Client: How does a binder grip a surface where hydrophobic side chains lie among hydroxyl groups and charges of both signs? That is the problem posed by this site on a putative transcriptional regulator from Pseudomonadota.

The target is: MRQKKNSMILTEVELEFMSAVWQINGGTVRQVMAQLDADRDLAYTSASTILRILEQKNFLVSERSEKSFIYKPLIEKEDYQSTYLMNVSQKLFDNTPSAMVARLVDDENLTEDMLSEMRELLDRRLEKNAK

The starting minibinder, of 69 residues, is: GLSEEEEDEAEDEEFMSMPPEQQQGALEFEEALQEAIERGEVSEERKEMFMAGKYSYQDLYQMYLAWQQ

Predicted starting complex, target first:
Amino acid sequence: MRQKKNSMILTEVELEFMSAVWQINGGTVRQVMAQLDADRDLAYTSASTILRILEQKNFLVSERSEKSFIYKPLIEKEDYQSTYLMNVSQKLFDNTPSAMVARLVDDENLTEDMLSEMRELLDRRLEKNAK
Amino acid sequence: GLSEEEEDEAEDEEFMSMPPEQQQGALEFEEALQEAIERGEVSEERKEMFMAGKYSYQDLYQMYLAWQQ
């Protein structure tokens, strides 16, 4: 028997739709479609199918409001960020947070302001723990 | 003719009227098709039909049945 792999990591299309739902904090299929790029030529059936898949994956919940379905996020954007980072940490960094941070701070595109912000974040966490 | 809203409602009702196993098959095939398109494993014709939304829920279910054979 062949079982579809459950993935907590969204495909590109699924993330596109999930991002639209987060931006409007839920809506009908047509409202979600309106948040996509203007050059996105997508039929109602395809958009509806993608949203039902996201509901099946427990990223969305739907409610019937009169004659329309309203899709709302079950997974918040910040929660997805955590899930994605945990997946990357496991697959690429052997669940070693310092290795992941080293890759981030070695990026030559980081500005001095960004590095200072990261240092301040770490300092606040360390000061809180020292008490 | 039917308004856009009435057409959308009819498509929603088509899906909801399908038996649960047919609903599930249509969704499974849609997901598999999206993945195959991302990998470049489908014909240009099928990709264009999919992107244009030319496949109904019943079409997706029939394609699912063929895929399972």

Consultant: It has to cover nonpolar surface while leaving polar groups either a partner or access to water. The structures and binding effects we discuss are all computed, and only experiments could confirm them. Each round is compared with the incumbent, the best design so far.

Client: Does Glu13→His/Gln34→Leu push predicted affinity up or down? The binder's Glu13 forms a salt bridge with target Arg64, and its Gln34 grazes target Val13 and Ile50.

Consultant: Neither direction, by prediction, so the start stays. His13 has no steady partner, Leu34 rests against Val13, and binder Tyr57 loses its hydrogen bond to target Ser48. A gain and a loss might cancel, but the pair cannot show that.

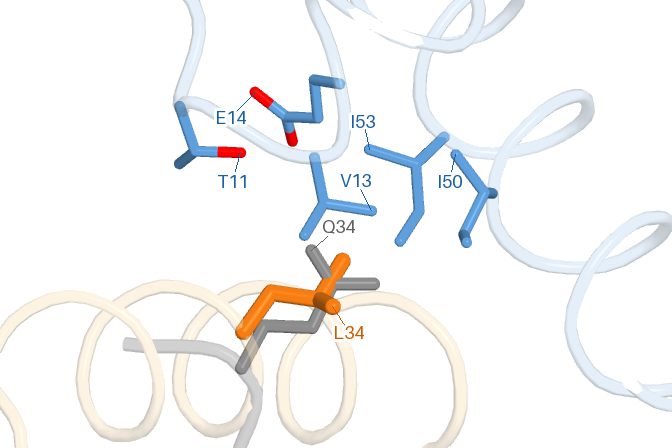
Gln34→Leu, with the old side chain gray, the new one orange, and target residues including Val13, Glu14 and Ile50 blue. Throughout, dashed lines are the polar contacts of just the one model drawn; only those that persist from model to model count as bonds in the text.

Client: Binder Glu30 lies against target Thr49. Does Glu30→Gln retain, exceed or fall short of the incumbent's modelled binding?

Consultant: It is predicted to retain it, and is not adopted. Gln30 hydrogen-bonds to Thr49 and reaches target Ile53, apparently for little net return.

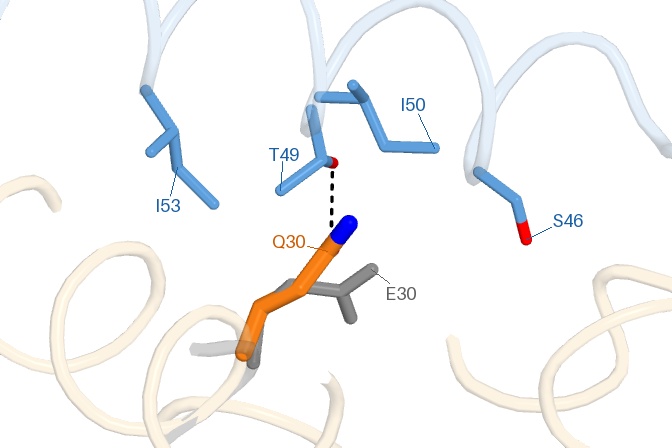
Glu30→Gln beside target Thr49, Ile50 and Ile53.

Client: Any binding benefit from Asp12→Gln? The aspartate hydrogen-bonds to target Tyr44 and sits against both that ring and Phe69.

Consultant: None, it's a predicted liability. The variant cannot be placed reliably on the target, so its contacts are unknown. The short carboxylate may suit the tyrosine better than a longer, neutral amide does.

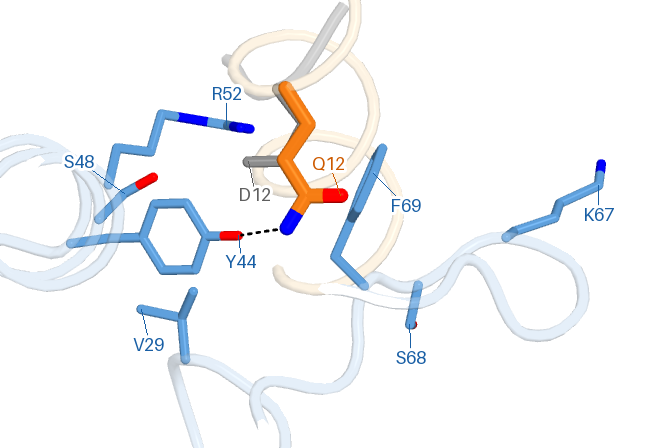
Asp12→Gln among target Tyr44, Arg52 and Phe69.

Client: Explain what Met16→Leu does, given that the methionine leans on target Phe69.

Consultant: It leaves modelled binding essentially unchanged. Leucine meets the same ring, so either hydrophobic side chain seems adequate.

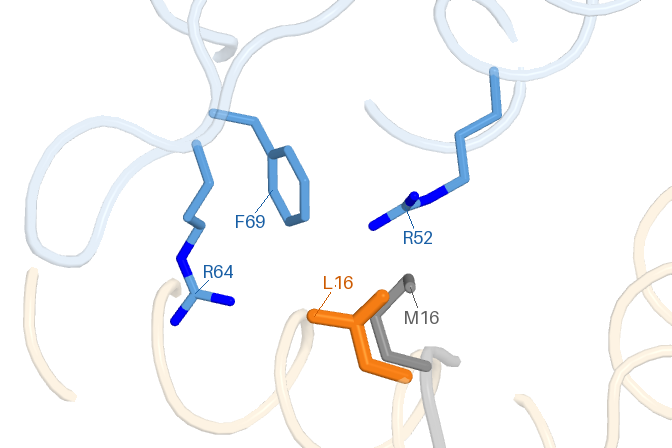
Met16→Leu near target Arg52, Arg64 and Phe69.

Client: Binder Glu4 lies along target Arg30 and pairs with its charge. Which way does Glu4→Phe move computed affinity?

Consultant: Neither way appreciably, in the predictions. Phe4 only brushes Arg30, which suggests that this salt bridge is dispensable. The start remains the incumbent.

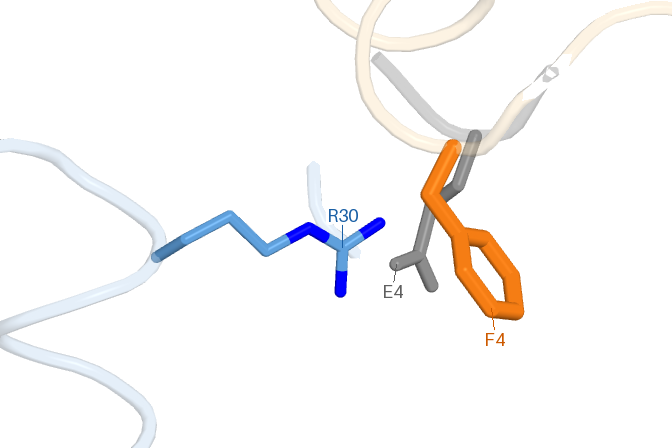
Glu4→Phe next to target Arg30.

Client: How does Glu30→Gly compare, removing the side chain that rests on target Thr49?

Consultant: It exceeds the start in predicted binding and becomes the incumbent. Gly30 hardly reaches Thr49, but binder Glu31 now meets target Ile50, and binder Gln34 hydrogen-bonds to target Ser46. Glycine usually costs helix stability, yet less bulk here may let the second helix settle against the target. Removing the charge alone, with glutamine, does not help.

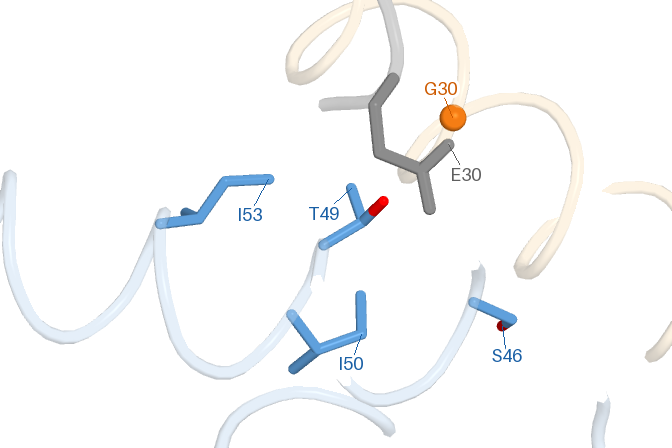
Glu30→Gly facing target Ser46, Thr49 and Ile50.

Client: Is anything gained from Tyr57→Glu? The tyrosine touches target Thr45 and hydrogen-bonds to Ser48.

Consultant: No benefit and no harm is expected, so tyrosine stays. Glu57 hydrogen-bonds to target Thr49 and forms a salt bridge with Arg52, while the recently gained Ile50 and Ser46 contacts disappear. It looks like an even trade.

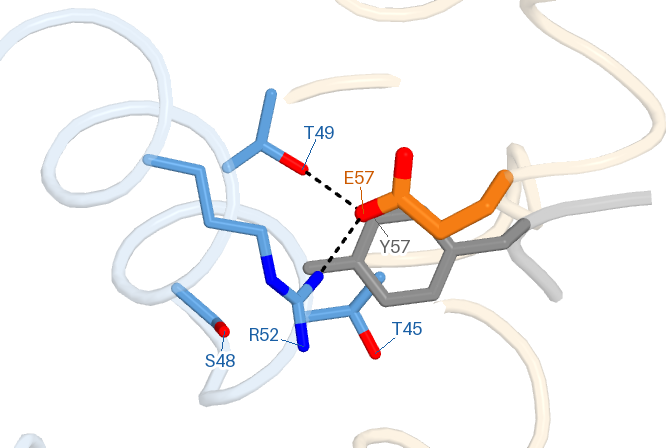
Tyr57→Glu with target Thr45, Ser48, Thr49 and Arg52.

Client: What does Glu13→Gln do, neutralizing the binder's salt-bridge partner for target Arg64?

Consultant: Computed binding stays about level. Gln13 scarcely contacts the arginine, so this ion pair probably adds little, as is common where water competes for the charges.

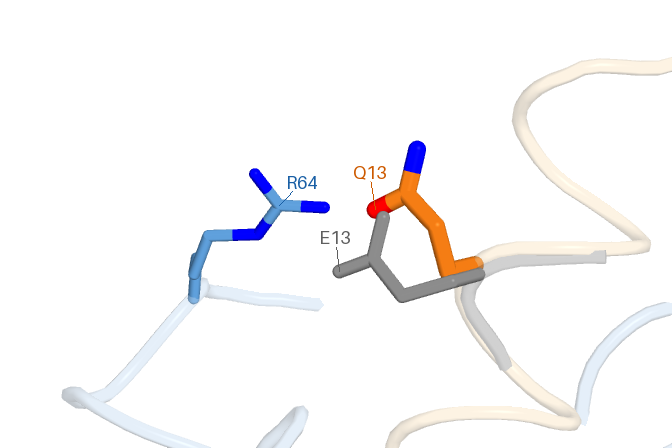
Glu13→Gln opposite target Arg64.

Client: I'd welcome your opinion on Asp8→Trp/Ala32→Gln. Asp8 pairs with target Arg30 and touches Tyr44, while Ala32 has no steady contact. Up or down?

Consultant: Far down in predicted affinity. Trp8 lies against Arg30 and Tyr44, and Gln32 finds no partner. Arg30 loses its salt bridges to binder positions 4 and 8, though binder Glu5 steps in. Those contacts don't explain so large a drop, and neither substitution can be blamed alone.

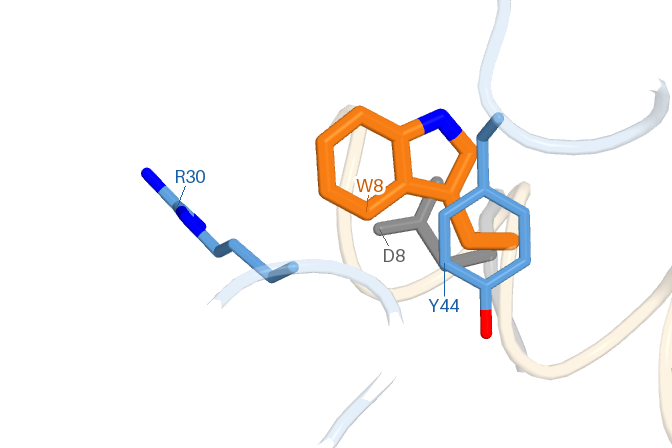
Asp8→Trp beside target Arg30 and Tyr44.

Client: Binder Glu28 only skims target Arg2. Does Glu28→Ala match, beat or trail the incumbent?

Consultant: It matches it in modelled binding. Ala28 makes no lasting contact, and the shifts elsewhere seem to balance: binder Glu38 gains a hydrogen bond to target Thr11, for example, while binder Gln24 loses its bond to target Gln56.

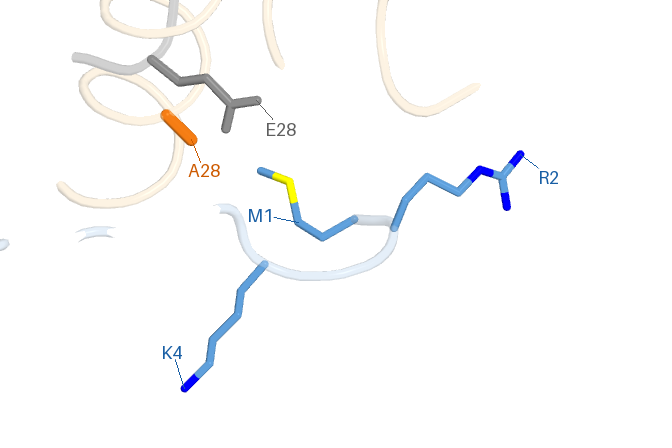
Glu28→Ala near target Met1, Arg2 and Lys4.

Client: Any benefit from Glu28→Ser, at that same glancing contact with Arg2?

Consultant: None predicted, and no harm. Serine also has no steady hold on the target, so this position appears peripheral. The incumbent still carries only Glu30→Gly.

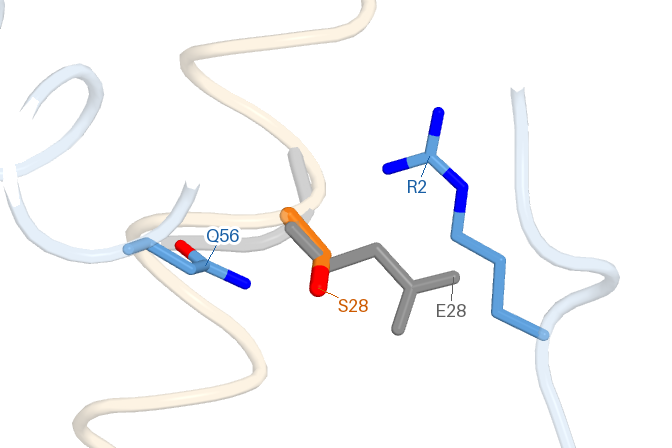
Glu28→Ser near target Arg2 and Gln56, with the old binder laid onto the new pose.

Client: Explain what Gln34→Leu does by itself. In the incumbent, the glutamine hydrogen-bonds to target Ser46.

Consultant: It greatly enhances predicted binding and is carried forward. Leu34 nestles against target Val13 and Glu14, and binder Glu31 forms a salt bridge with target Lys57. Leucine plausibly covers nonpolar surface there without burying an amide. It brings no gain in the first round, so presumably either Gly30 enables the benefit or His13 masks it.

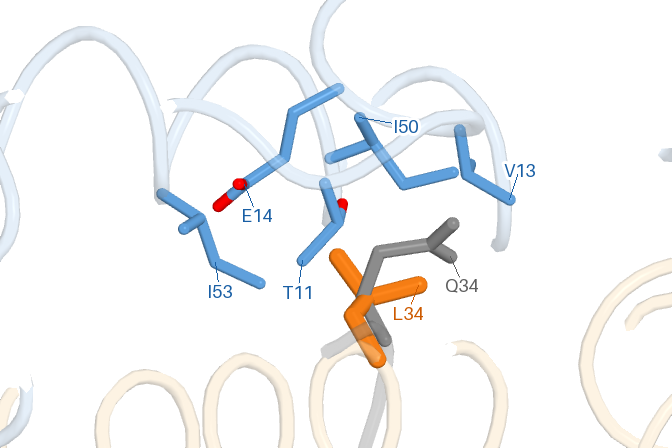
Gln34→Leu by target Val13, Glu14 and Ile50, with the old binder superimposed on the new pose.

Client: Does Glu11→Val/Met51→Tyr move predicted affinity up or down? Glu11 touches target Tyr44 and Thr45, hydrogen-bonding to the latter. Met51 touches target Ile50, and its backbone hydrogen-bonds to Ala43 and Ser46.

Consultant: It raises computed affinity, and both substitutions join the incumbent. Val11 still covers Tyr44 and Thr45, without the hydrogen bond. Tyr51 keeps the backbone bonds and lays its ring against target Val13 and Leu42. Better nonpolar coverage is a likely reason, though the credit cannot be divided.

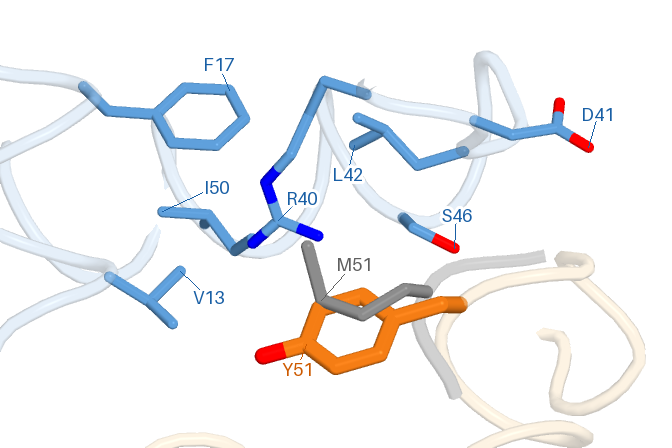
Met51→Tyr among target Val13, Leu42, Ser46 and Ile50.

Client: Where does Glu9→Phe/Phe50→Val stand against that design? Glu9 contacts target Lys67, and Phe50 covers target Thr49 and Ile50.

Consultant: Its predicted binding falls far short. Phe9 has no stable contact, Val50 just grazes target Ser46, and the binder shifts, with its Leu34 leaving target Glu14 and Ile50. I suspect valine is too small to replace the ring as a support, but the substitution at position 9 may contribute.

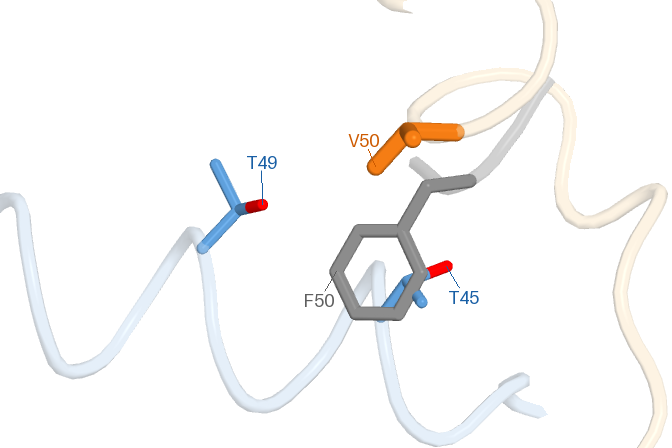
Phe50→Val near target Thr45 and Thr49, with the old binder overlaid on the new pose.

Client: Any advantage in Asp12→Trp/Glu31→Trp? Asp12 engages target Tyr44 and Phe69. Glu31 touches target Ile53 and pairs with Lys57, though it sits near the like charge of Glu14.

Consultant: None, it is expected to weaken binding. Trp12 spreads over target Arg64 and Lys67 through Phe69, while Trp31 reaches Arg2, Ser7, Ile53, Gln56 and Lys57. Broader contact may not repay the lost Tyr44 hydrogen bond and Lys57 salt bridge, although the pair doesn't separate those costs.

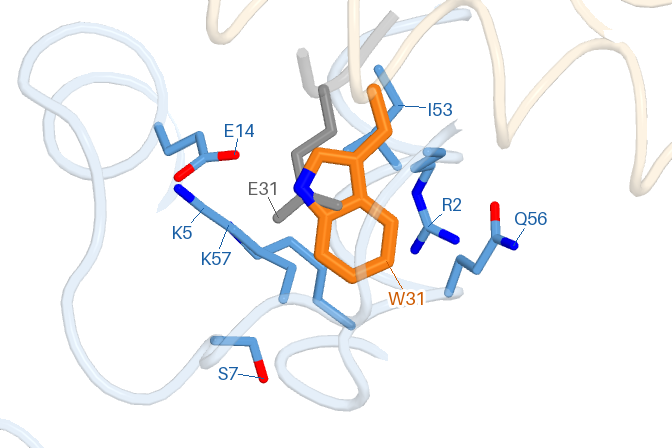
Glu31→Trp amid target Arg2, Ser7, Ile53, Gln56 and Lys57.

Client: What is the effect of Asp8→Tyr/Glu38→Asn? Asp8 still meets target Arg30 and Tyr44. Glu38 touches target Thr11 and hydrogen-bonds to the backbone of Glu12, close to that residue's negative charge.

Consultant: Modelled binding is about the same, so the incumbent stays. Asn38 keeps those contacts without the repulsion. Tyr8 rests on Arg30 and Tyr44, and the salt bridges from binder positions 4 and 8 vanish. The effects may offset each other, but an aromatic ring at position 8 can evidently be accommodated.

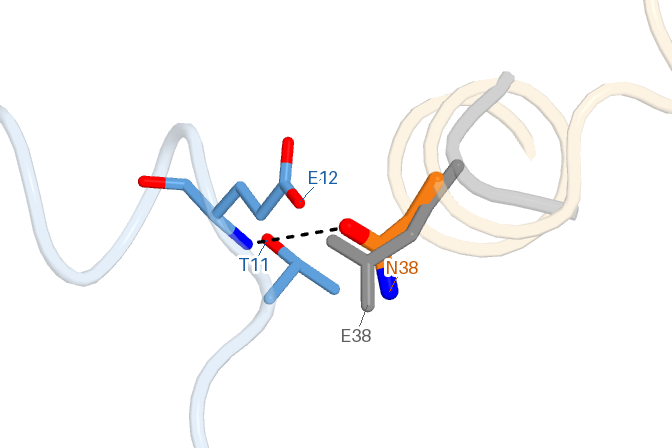
Glu38→Asn alongside target Thr11 and Glu12.

Client: And does Asp8→Thr push computed affinity up or down, at that same contact with target Arg30 and Tyr44?

Consultant: Neither, the predictions suggest, and it is not kept. Thr8 hydrogen-bonds to Arg30 and still touches Tyr44, while binder Glu7 replaces Glu4 in pairing with the arginine. The acids along this helix seem able to cover for one another.

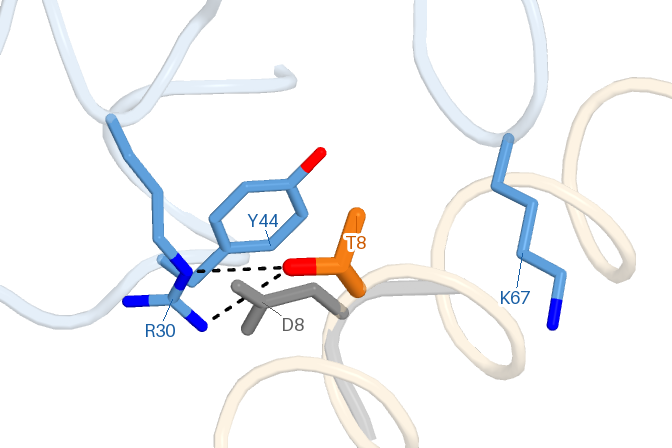
Asp8→Thr with target Arg30, Tyr44 and Lys67.

Client: Which design ranks highest overall?

Consultant: The one carrying Glu11→Val/Glu30→Gly/Gln34→Leu/Met51→Tyr. It is predicted to bind far better than the start, and its interface is modelled with confidence.

Its sequence is: GLSEEEEDEAVDEEFMSMPPEQQQGALEFGEALLEAIERGEVSEERKEMFYAGKYSYQDLYQMYLAWQQ

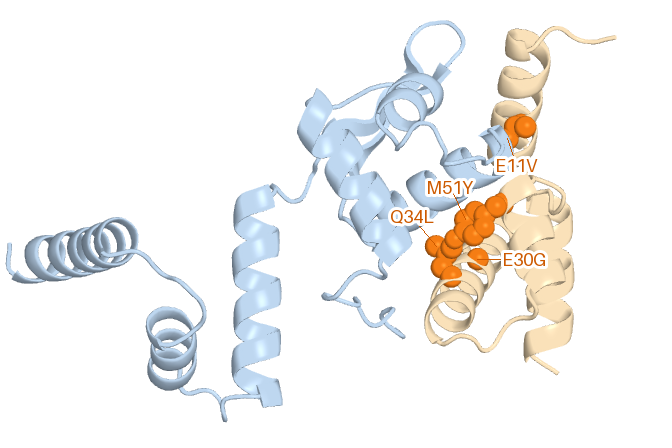
The whole final complex, with the target pale blue, the binder pale orange, and side chains that differ from the start as orange spheres.

Client: So what does this target want from a binder?

Consultant: The predictions favor hydrophobic coverage of target Val13, Leu42 and Ile50, supplied by the binder's Leu34, Phe50 and Tyr51. They also favor glycine at binder position 30, facing target Thr49, over glutamate or glutamine. Gly30 and Leu34 have the clearest support, although leucine's gain appears only with glycine already present. Tyr51 shares its evidence with Val11, which covers target Tyr44 and Thr45.

Among the binder's polar residues, they favor keeping Asp12 for its hydrogen bond to target Tyr44 and, less certainly, Glu31 beside target Lys57. Binder positions 4, 13, 16, 28 and 57 tolerate the replacements tried, and position 8 accepts threonine.

They argue against glutamine at position 12 and against three pairs: Asp8→Trp/Ala32→Gln, Glu9→Phe/Phe50→Val and Asp12→Trp/Glu31→Trp. Predicted binding here seems to depend more on a close fit over the nonpolar patch than on added bulk or outlying salt bridges.